The target is a DUF1934 domain-containing protein from Bombilactobacillus.

Target sequence: MERNAQNVQVHLKTQVVQDGEINNYHVDQAGEVVRLGDKLYIRYQEAPAEQENENVKVIVKIDSDNQISIKRKVGNNLTTNMVFNQLAEQNFDYQTAFGALKLVSRTKKLNVLVAKAPFSGQIDLDYSLHSGDNLIGDYKLQLIFS

Starting antibody Fv, numbered sequentially along each chain: VH: EVQLVESGGGLIQPGGSLRLSCAASGFKLMSYDMSWVRQAPGKGLEWVSVIFAFGLKSYADSVKGRFTISRDNSKNTLYLQMSSLRAEDTAVYYCARDNTYSFLYWGQGTMVTVSS VL: DIQMTQSPFTLSASVGDRVTITCRASQSISNYLNWYQQKPGKAPKLLIYAASSLQSGVPSRFSGSESGTDFTLTISSLQPEDFATYYCQQSFGGQATFGQGTKVEIK

This is the structural model for those sequences.
Amino acid sequence: MERNAQNVQVHLKTQVVQDGEINNYHVDQAGEVVRLGDKLYIRYQEAPAEQENENVKVIVKIDSDNQISIKRKVGNNLTTNMVFNQLAEQNFDYQTAFGALKLVSRTKKLNVLVAKAPFSGQIDLDYSLHSGDNLIGDYKLQLIFS
Amino acid sequence: EVQLVESGGGLIQPGGSLRLSCAASGFKLMSYDMSWVRQAPGKGLEWVSVIFAFGLKSYADSVKGRFTISRDNSKNTLYLQMSSLRAEDTAVYYCARDNTYSFLYWGQGTMVTVSS
Amino acid sequence: DIQMTQSPFTLSASVGDRVTITCRASQSISNYLNWYQQKPGKAPKLLIYAASSLQSGVPSRFSGSESGTDFTLTISSLQPEDFATYYCQQSFGGQATFGQGTKVEIK
Repeated sequence: MERNAQNVQVHLKTQVVQDGEINNYHVDQAGEVVRLGDKLYIRYQEAPAEQENENVKVIVKIDSDNQISIKRKVGNNLTTNMVFNQLAEQNFDYQTAFGALKLVSRTKKLNVLVAKAPFSGQIDLDYSLHSGDNLIGDYKLQLIFS
Repeated sequence: EVQLVESGGGLIQPGGSLRLSCAASGFKLMSYDMSWVRQAPGKGLEWVSVIFAFGLKSYADSVKGRFTISRDNSKNTLYLQMSSLRAEDTAVYYCARDNTYSFLYWGQGTMVTVSS
Repeated sequence: DIQMTQSPFTLSASVGDRVTITCRASQSISNYLNWYQQKPGKAPKLLIYAASSLQSGVPSRFSGSESGTDFTLTISSLQPEDFATYYCQQSFGGQATFGQGTKVEIK
């Protein structure tokens, strides 16, 4: 655990448009924010579980004004490290029971606002995911921590 | 407690259509990758289809173009829409939750019989 | 496609025996291999994941190992409740993931 971790409440909302359907997803969880150099990490459990290999853990890294990443783990197993860059498409892998998928993110909008004392902030991210030339869906994500 | 309960199986004629349901409880269905796996009477297990948490769908070659996997997150329910059914689709159909590298939770299955 | 060849198809053993079931992948799949147990009329149950990791609640008499593309499930001392069919399942590449199964019959 980082010495300077600050406890926060994480509010995440995602609107997902897939195959003509709109689905909304939200998380309200206690979490932590850690600053390491010029990078900021927001850590929380998305789906707590009794079994270690079932916990869904998320780390959101604010890398720069133009880039964030979202890492997901189930237990100790890395499912994905999704990368979102406002200036360029990003390639990443998604691990499944059937192997790794090669995915592409295309970022439409990325706004990051962070207050330094106390650490609080907001991420607004609009993106699409693709597998090869195929659109998987459009996503609007808002994460607030305070 | 994690539970998966399949329903919608039955007897159908070749060329017919049927929709299977899998009601999930004890977890958010959209937070996990979900699969259908089938087993013909007296035979082994055959993976059929997956829907990923992020929405991608994938299908075994034997069912591409005939089956559609979907979900309704507000009902926490997974679906398999089957059409152009054939005798070789006769099987028990299980839904299963992906735990990144493995299928940890399974329903008890629903039987689909395709017969003239 | 990755082919999983499981052997033997049927195995007879006595209570207390050491039982070994093998699964061969047609190409390297790293440790992306699982073992399931299925009893008649029941859904499969995960025993081993990542080739050798024991799933929670599974008795320690079950173990998994790998050598190259050969994977083994071992039951160190067979119990009456271990009568079942066992399946390997590769988690490396997207189709044809299950072995054909090994039916373990108690002598």

All structures and effects on binding described here are computed predictions, not measurements.

What happens with heavy F52Y and light Y32R? Heavy F52 rests on target T96 and L101, while light Y32 grazes target Q95. The pair is predicted to boost binding and becomes the parent, the design on which further swaps are made. Heavy Y52 packs against target Y94, F98 and L101, and light R32 hydrogen-bonds to target Q95. Either change could explain the gain.

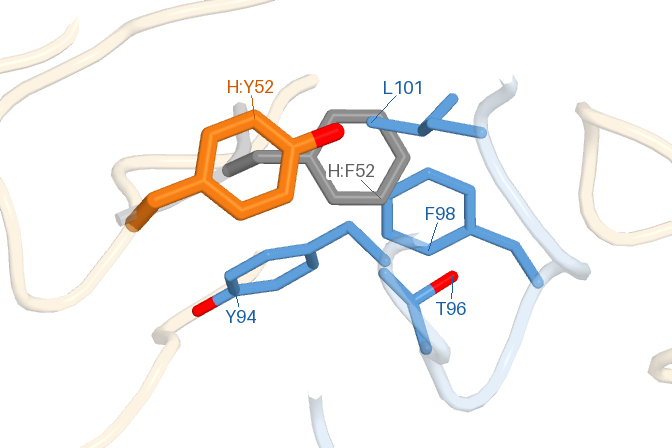
Heavy F52Y beside target Y94, T96, F98 and L101, with the old side chain gray, the new one orange and the target blue. These views use one predicted model apiece and draw its polar contacts as dashes; the text counts only contacts that most of the models share.

How do heavy M30R and light S30R fare? The methionine brushes target H26, and the serine has no lasting partner. This candidate scores far below the parent. Heavy R30 reaches target Y25, light R30 finds nothing, and heavy S31 stops packing on target E46. The added positive charge gains no salt bridge, which may contribute.

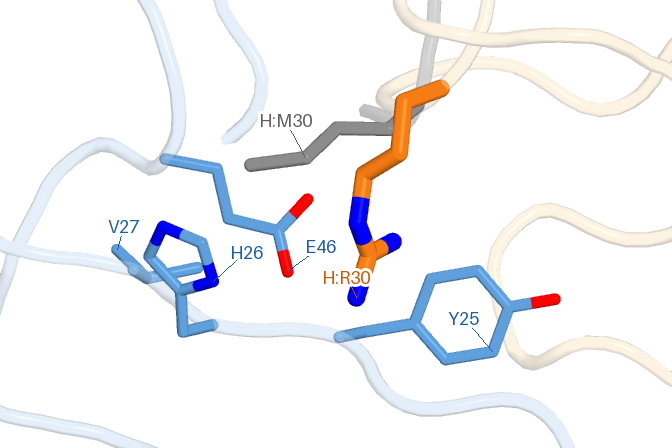
Heavy M30R near target Y25 and H26.

What about heavy D98T with light G94V? The aspartate lies against target T96 and A97 and hydrogen-bonds to the A97 backbone; the glycine skims target F98 through L101. The predicted effect is negative. Light V94 bonds to the target F98 backbone, but heavy T98 keeps only the A97 packing. The pose shifts, perhaps to accommodate the branched side chains.

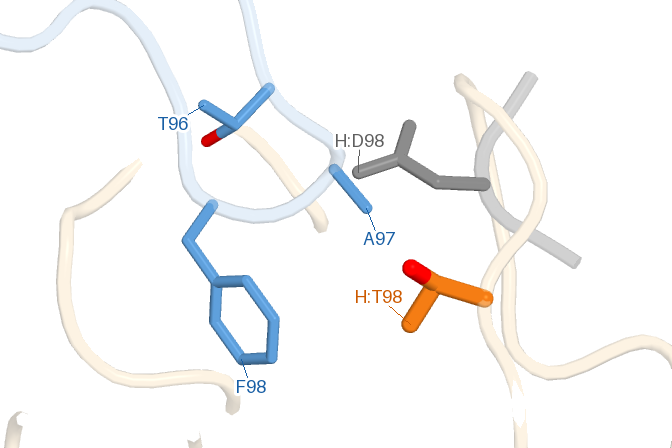
Heavy D98T with target T96, A97 and F98.

Where do heavy Y52W, A53G, R97K and Y101G lead? In the parent, these residues respectively pack around target F98, graze target R72 and Y94, form a salt bridge with target E54, and rest on target N77 and Q95. The set is predicted to be severely damaging. Heavy W52 trades target Y94 for T96, heavy K97 makes no salt bridge, and the glycines offer little surface. These losses may add up.

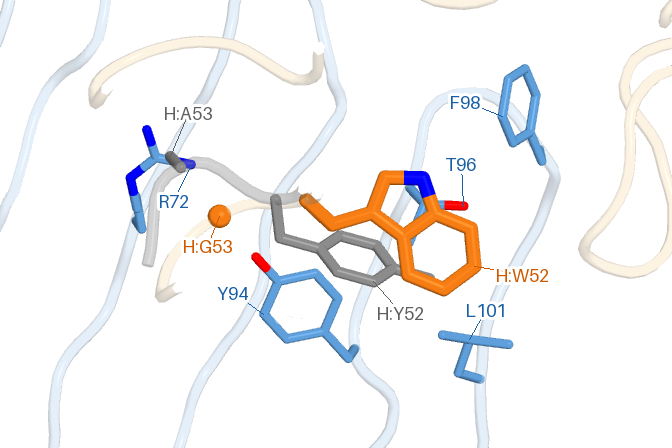
Heavy Y52W and A53G near target R72, Y94 and F98.

What follows from heavy D33G, N99G and F103Y with light G93N? Heavy D33 hydrogen-bonds to target Y94, heavy N99 has only glancing contacts, heavy F103 rests on target A97, and light G93 bonds to the backbone of target G99 and A100. The combination is computed to be unfavorable. Heavy Y103 stays on target A97 and heavy G99 bonds to its backbone, but the bonds from heavy 33 and light 93 vanish, a plausible cost.

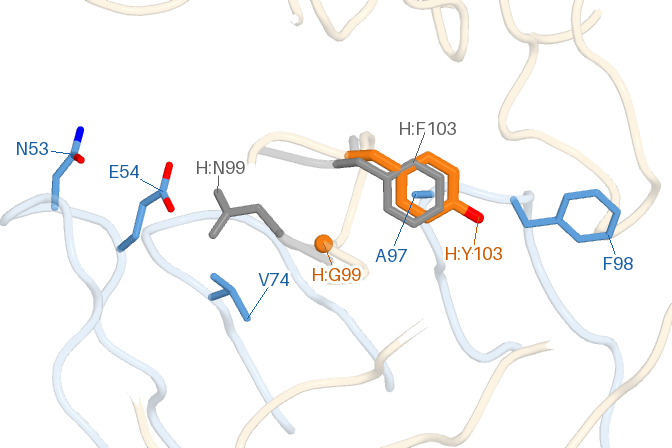
Heavy N99G and F103Y near target E54, V74 and A97.

How does a candidate with heavy F54V, T100L, Y101F and S102T compare? Heavy F54 packs on target Y94, while heavy T100 hydrogen-bonds to target T79 and the T96 and A97 backbone. Heavy Y101 lies on target N77 and Q95, and heavy S102 brushes target A97. The swaps are predicted to diminish binding. The pose moves and heavy L100 packs without hydrogen-bonding, so lost polar anchoring may be responsible.

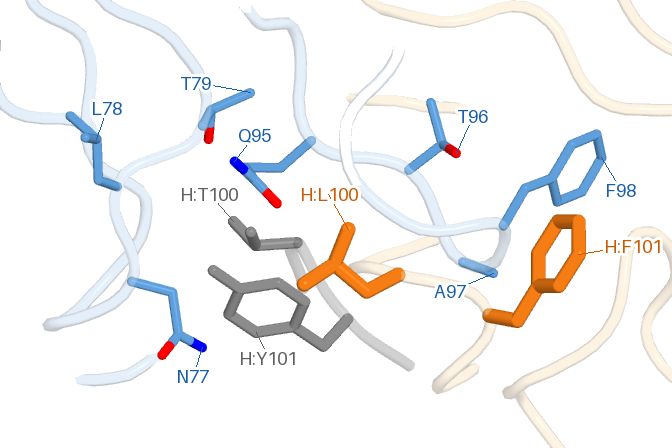
Heavy T100L and Y101F near target N77, T79, Q95 and A97.

What do asparagines do in heavy Y52N and light Q89N? The tyrosine sits among target Y94, F98 and L101, and the glutamine bonds to the target A97 backbone. The predicted effect is strongly negative, and the complex cannot be placed reliably. Asparagine is probably too small and polar to replace the ring, and may be too short for the glutamine's bond.

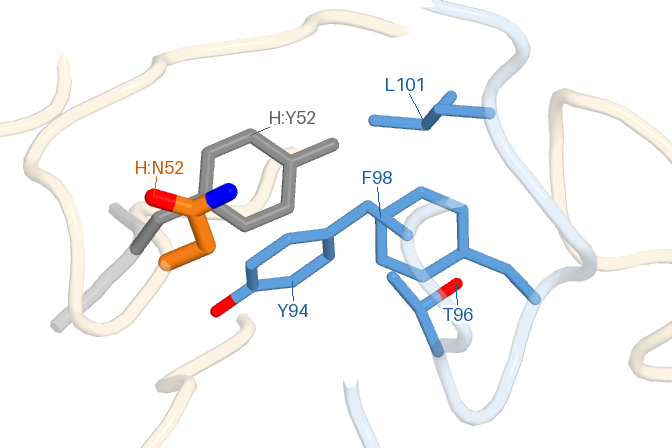
Heavy Y52N laid onto the parent's pose, with target Y94, F98 and L101.

And heavy F54L together with light R32E? The phenylalanine contacts target Y94, and the arginine bonds to target Q95. This pair scores far below the parent, again with no dependable pose. Removing the ring or reversing the charge could each be the cause.

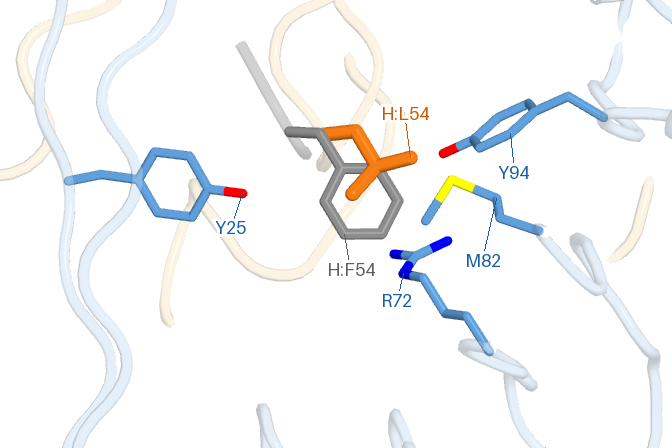
Heavy F54L laid onto the parent's pose, with target M82 and Y94.

What comes of heavy G55Q and S102R? The glycine skims target V16, Q18 and Y25, and the serine skims target A97. The swaps are predicted to be damaging. Heavy Q55 packs on target V16 and heavy R102 makes only faint contact. Meanwhile heavy T100 loses its backbone bonds to target T96 and A97, which may outweigh the added packing.

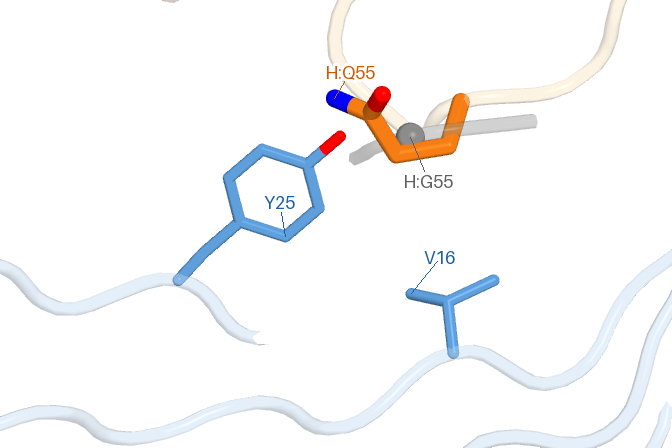
Heavy G55Q beside target V16 and Y25.

What is the effect of heavy S35M, R97T, Y101F and S102T? The serines graze target F98 and A97, the arginine pairs with target E54, and the tyrosine rests on target N77 and Q95. The candidate is computed to be highly unfavorable. Heavy M35 packs on target F98 and heavy F101 keeps the tyrosine's partners. The salt bridge goes, as does heavy Y52's packing on target Y94, but no single cause is isolated.

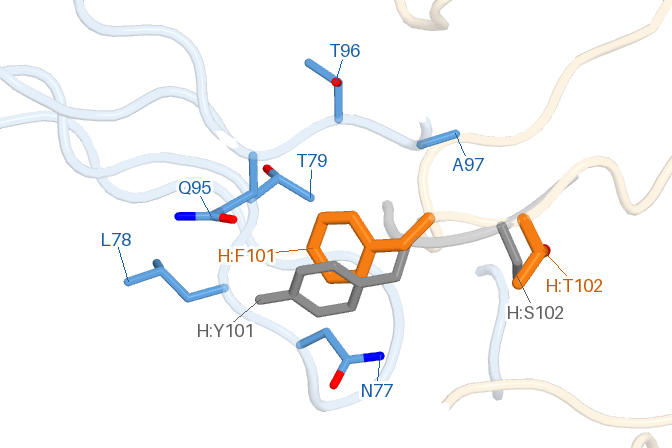
Heavy Y101F and S102T near target N77, Q95 and A97.

How does light Q90G with G93F turn out? The glutamine brushes target A97, and the glycine bonds to the backbone of target G99 and A100. The result scores below the parent. Light G90 loses touch, and light F93 merely grazes target F98. As with light G93N, the backbone bonds disappear, suggesting that glycine lets this loop approach closely.

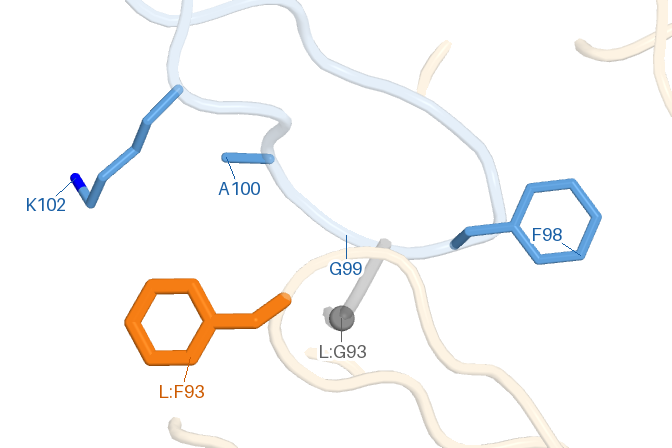
Light G93F near target F98, G99 and A100.

What about heavy D98L and S102A with light S91G and F92Y? Heavy D98 packs on target T96 and A97 and bonds to the latter, which heavy S102 grazes. Light S91 also packs on target A97, and light S91 and F92 bond to the backbone of target G99 and A100, respectively. The set is predicted to be advantageous and becomes the parent. Heavy L98 covers target A97 and F98, light G91 keeps the backbone bond, and heavy A102 and light Y92 make little contact. Leucine plausibly suits this nonpolar patch, though the credit cannot be divided.

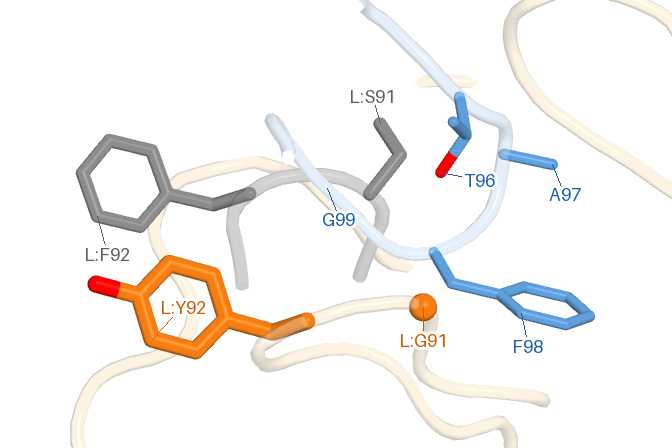
Light S91G and F92Y beside target A97, F98 and G99.

How does heavy M30R do alongside heavy K57T? The methionine now packs on target Y25, and the lysine forms a salt bridge with target E21. The swaps are predicted to diminish binding sharply. Heavy R30 lies on target N23 and Y25, the salt bridge is lost and the pose shifts. Both candidates with heavy R30 do badly, hinting that charge is unwelcome there.

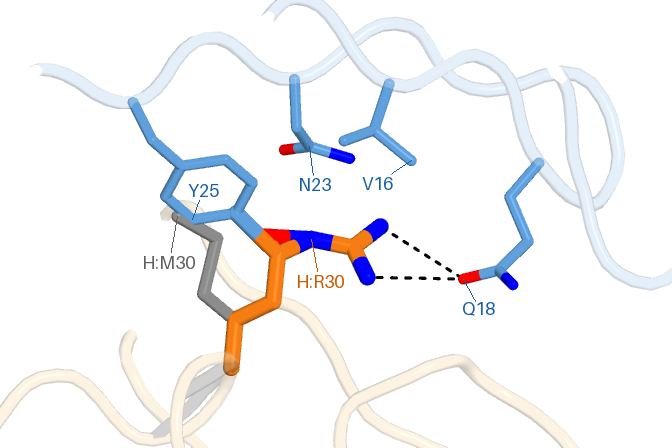
Heavy M30R near target N23 and Y25, with the parent laid onto the new pose.

What happens when heavy Y52F joins heavy R97Y? The tyrosine contacts target T96 and L101, and the arginine pairs with target E54. The pair is predicted to be tolerated, scoring about level with the parent, which stays. Heavy F52 adds packing on target Y94 and F98, while heavy Y97 only brushes target E54. The hydroxyl and salt bridge seem dispensable here, unless gains and losses cancel.

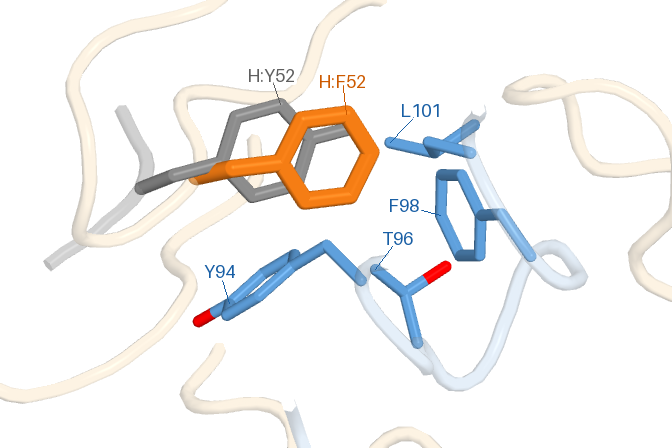
Heavy Y52F among target Y94, T96, F98 and L101.

And heavy R97Y with light R32Y? Heavy R97 makes that same salt bridge, while light R32 now bonds to the backbone of target T96 and A97 and packs on target G99. The predicted effect is negative. Light Y32 retains only the packing. Since the previous candidate tolerates heavy R97Y, the light arginine's lost hydrogen bonds are the likelier cause.

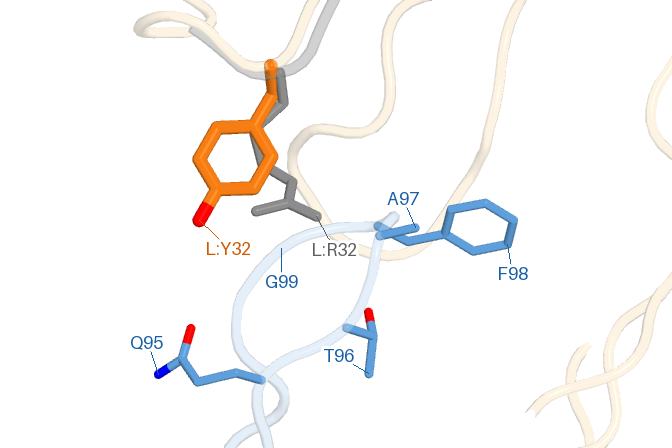
Light R32Y near target T96, A97 and G99.

Where do heavy F54Y and light A96R leave the design? The phenylalanine nestles among target Y94, L101, L103 and L129, and the alanine rests on target F98. This candidate scores far below the parent. Heavy Y54 gains target M82 but loses L101 and L103, and light R96 makes no stable contact. Both swaps add bulk and polarity where the surface appears to prefer nonpolar groups.

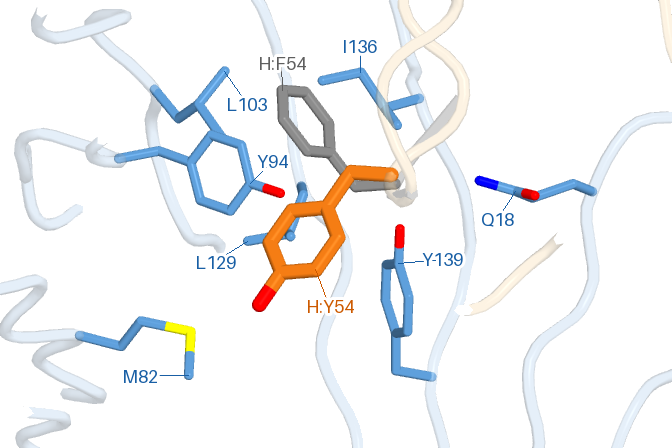
Heavy F54Y near target M82, Y94, L103 and L129, with the parent laid onto the new pose.

What do heavy S31N and A53I bring? The serine hydrogen-bonds to target E46 and, through its backbone, R72; the alanine grazes target R72 and Y94. The pair is computed to be favorable and is kept. In a shifted pose, heavy N31 bonds to target E54 and R72 and packs on target V74, while heavy I53 packs on target Y94. The larger side chains may fill space that was previously empty.

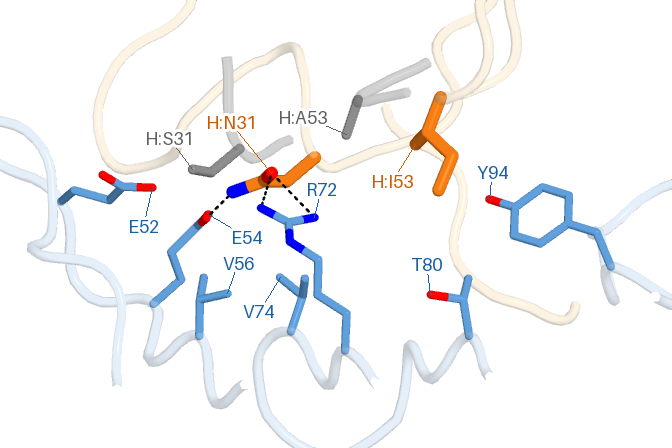
Heavy S31N and A53I with target E54, R72, V74 and Y94.

This is the best design overall, and it scores far above the start, with a confidently predicted interface. It carries heavy S31N, F52Y, A53I, D98L and S102A, and light Y32R, S91G and F92Y.

Final sequence: VH: EVQLVESGGGLIQPGGSLRLSCAASGFKLMNYDMSWVRQAPGKGLEWVSVIYIFGLKSYADSVKGRFTISRDNSKNTLYLQMSSLRAEDTAVYYCARLNTYAFLYWGQGTMVTVSS VL: DIQMTQSPFTLSASVGDRVTITCRASQSISNRLNWYQQKPGKAPKLLIYAASSLQSGVPSRFSGSESGTDFTLTISSLQPEDFATYYCQQGYGGQATFGQGTKVEIK

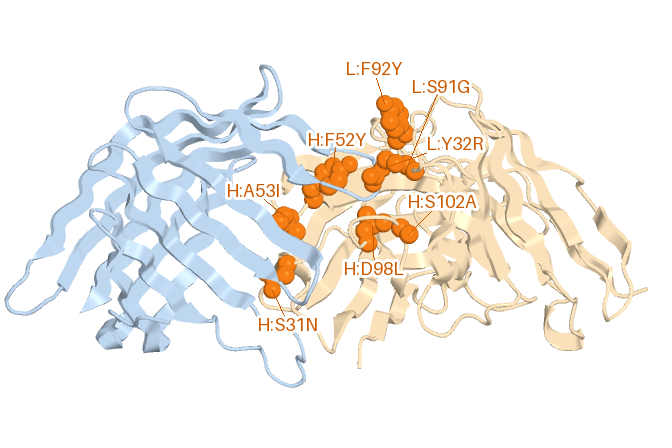
The final complex, with the target pale blue, the binder pale orange and the changed side chains as orange spheres.

The predictions favor nonpolar cover for target Y94, F98 and the neighboring leucines: an aromatic ring at heavy 52, isoleucine at heavy 53, phenylalanine at heavy 54, leucine at heavy 98 and a small alanine at light 96. They also favor hydrogen bonds to the target's T96 to G99 loop, supplied by light R32 and the backbones of heavy T100 and the light-chain glycines at 91 and 94. Nearby, heavy D33 bonds to target Y94, and heavy N31 to target E54 and R72.

The predictions discourage arginine at heavy 30 or light 96, larger residues at light 93, and replacing heavy F54 or light R32. Because every candidate combines swaps, each of these preferences remains an inference.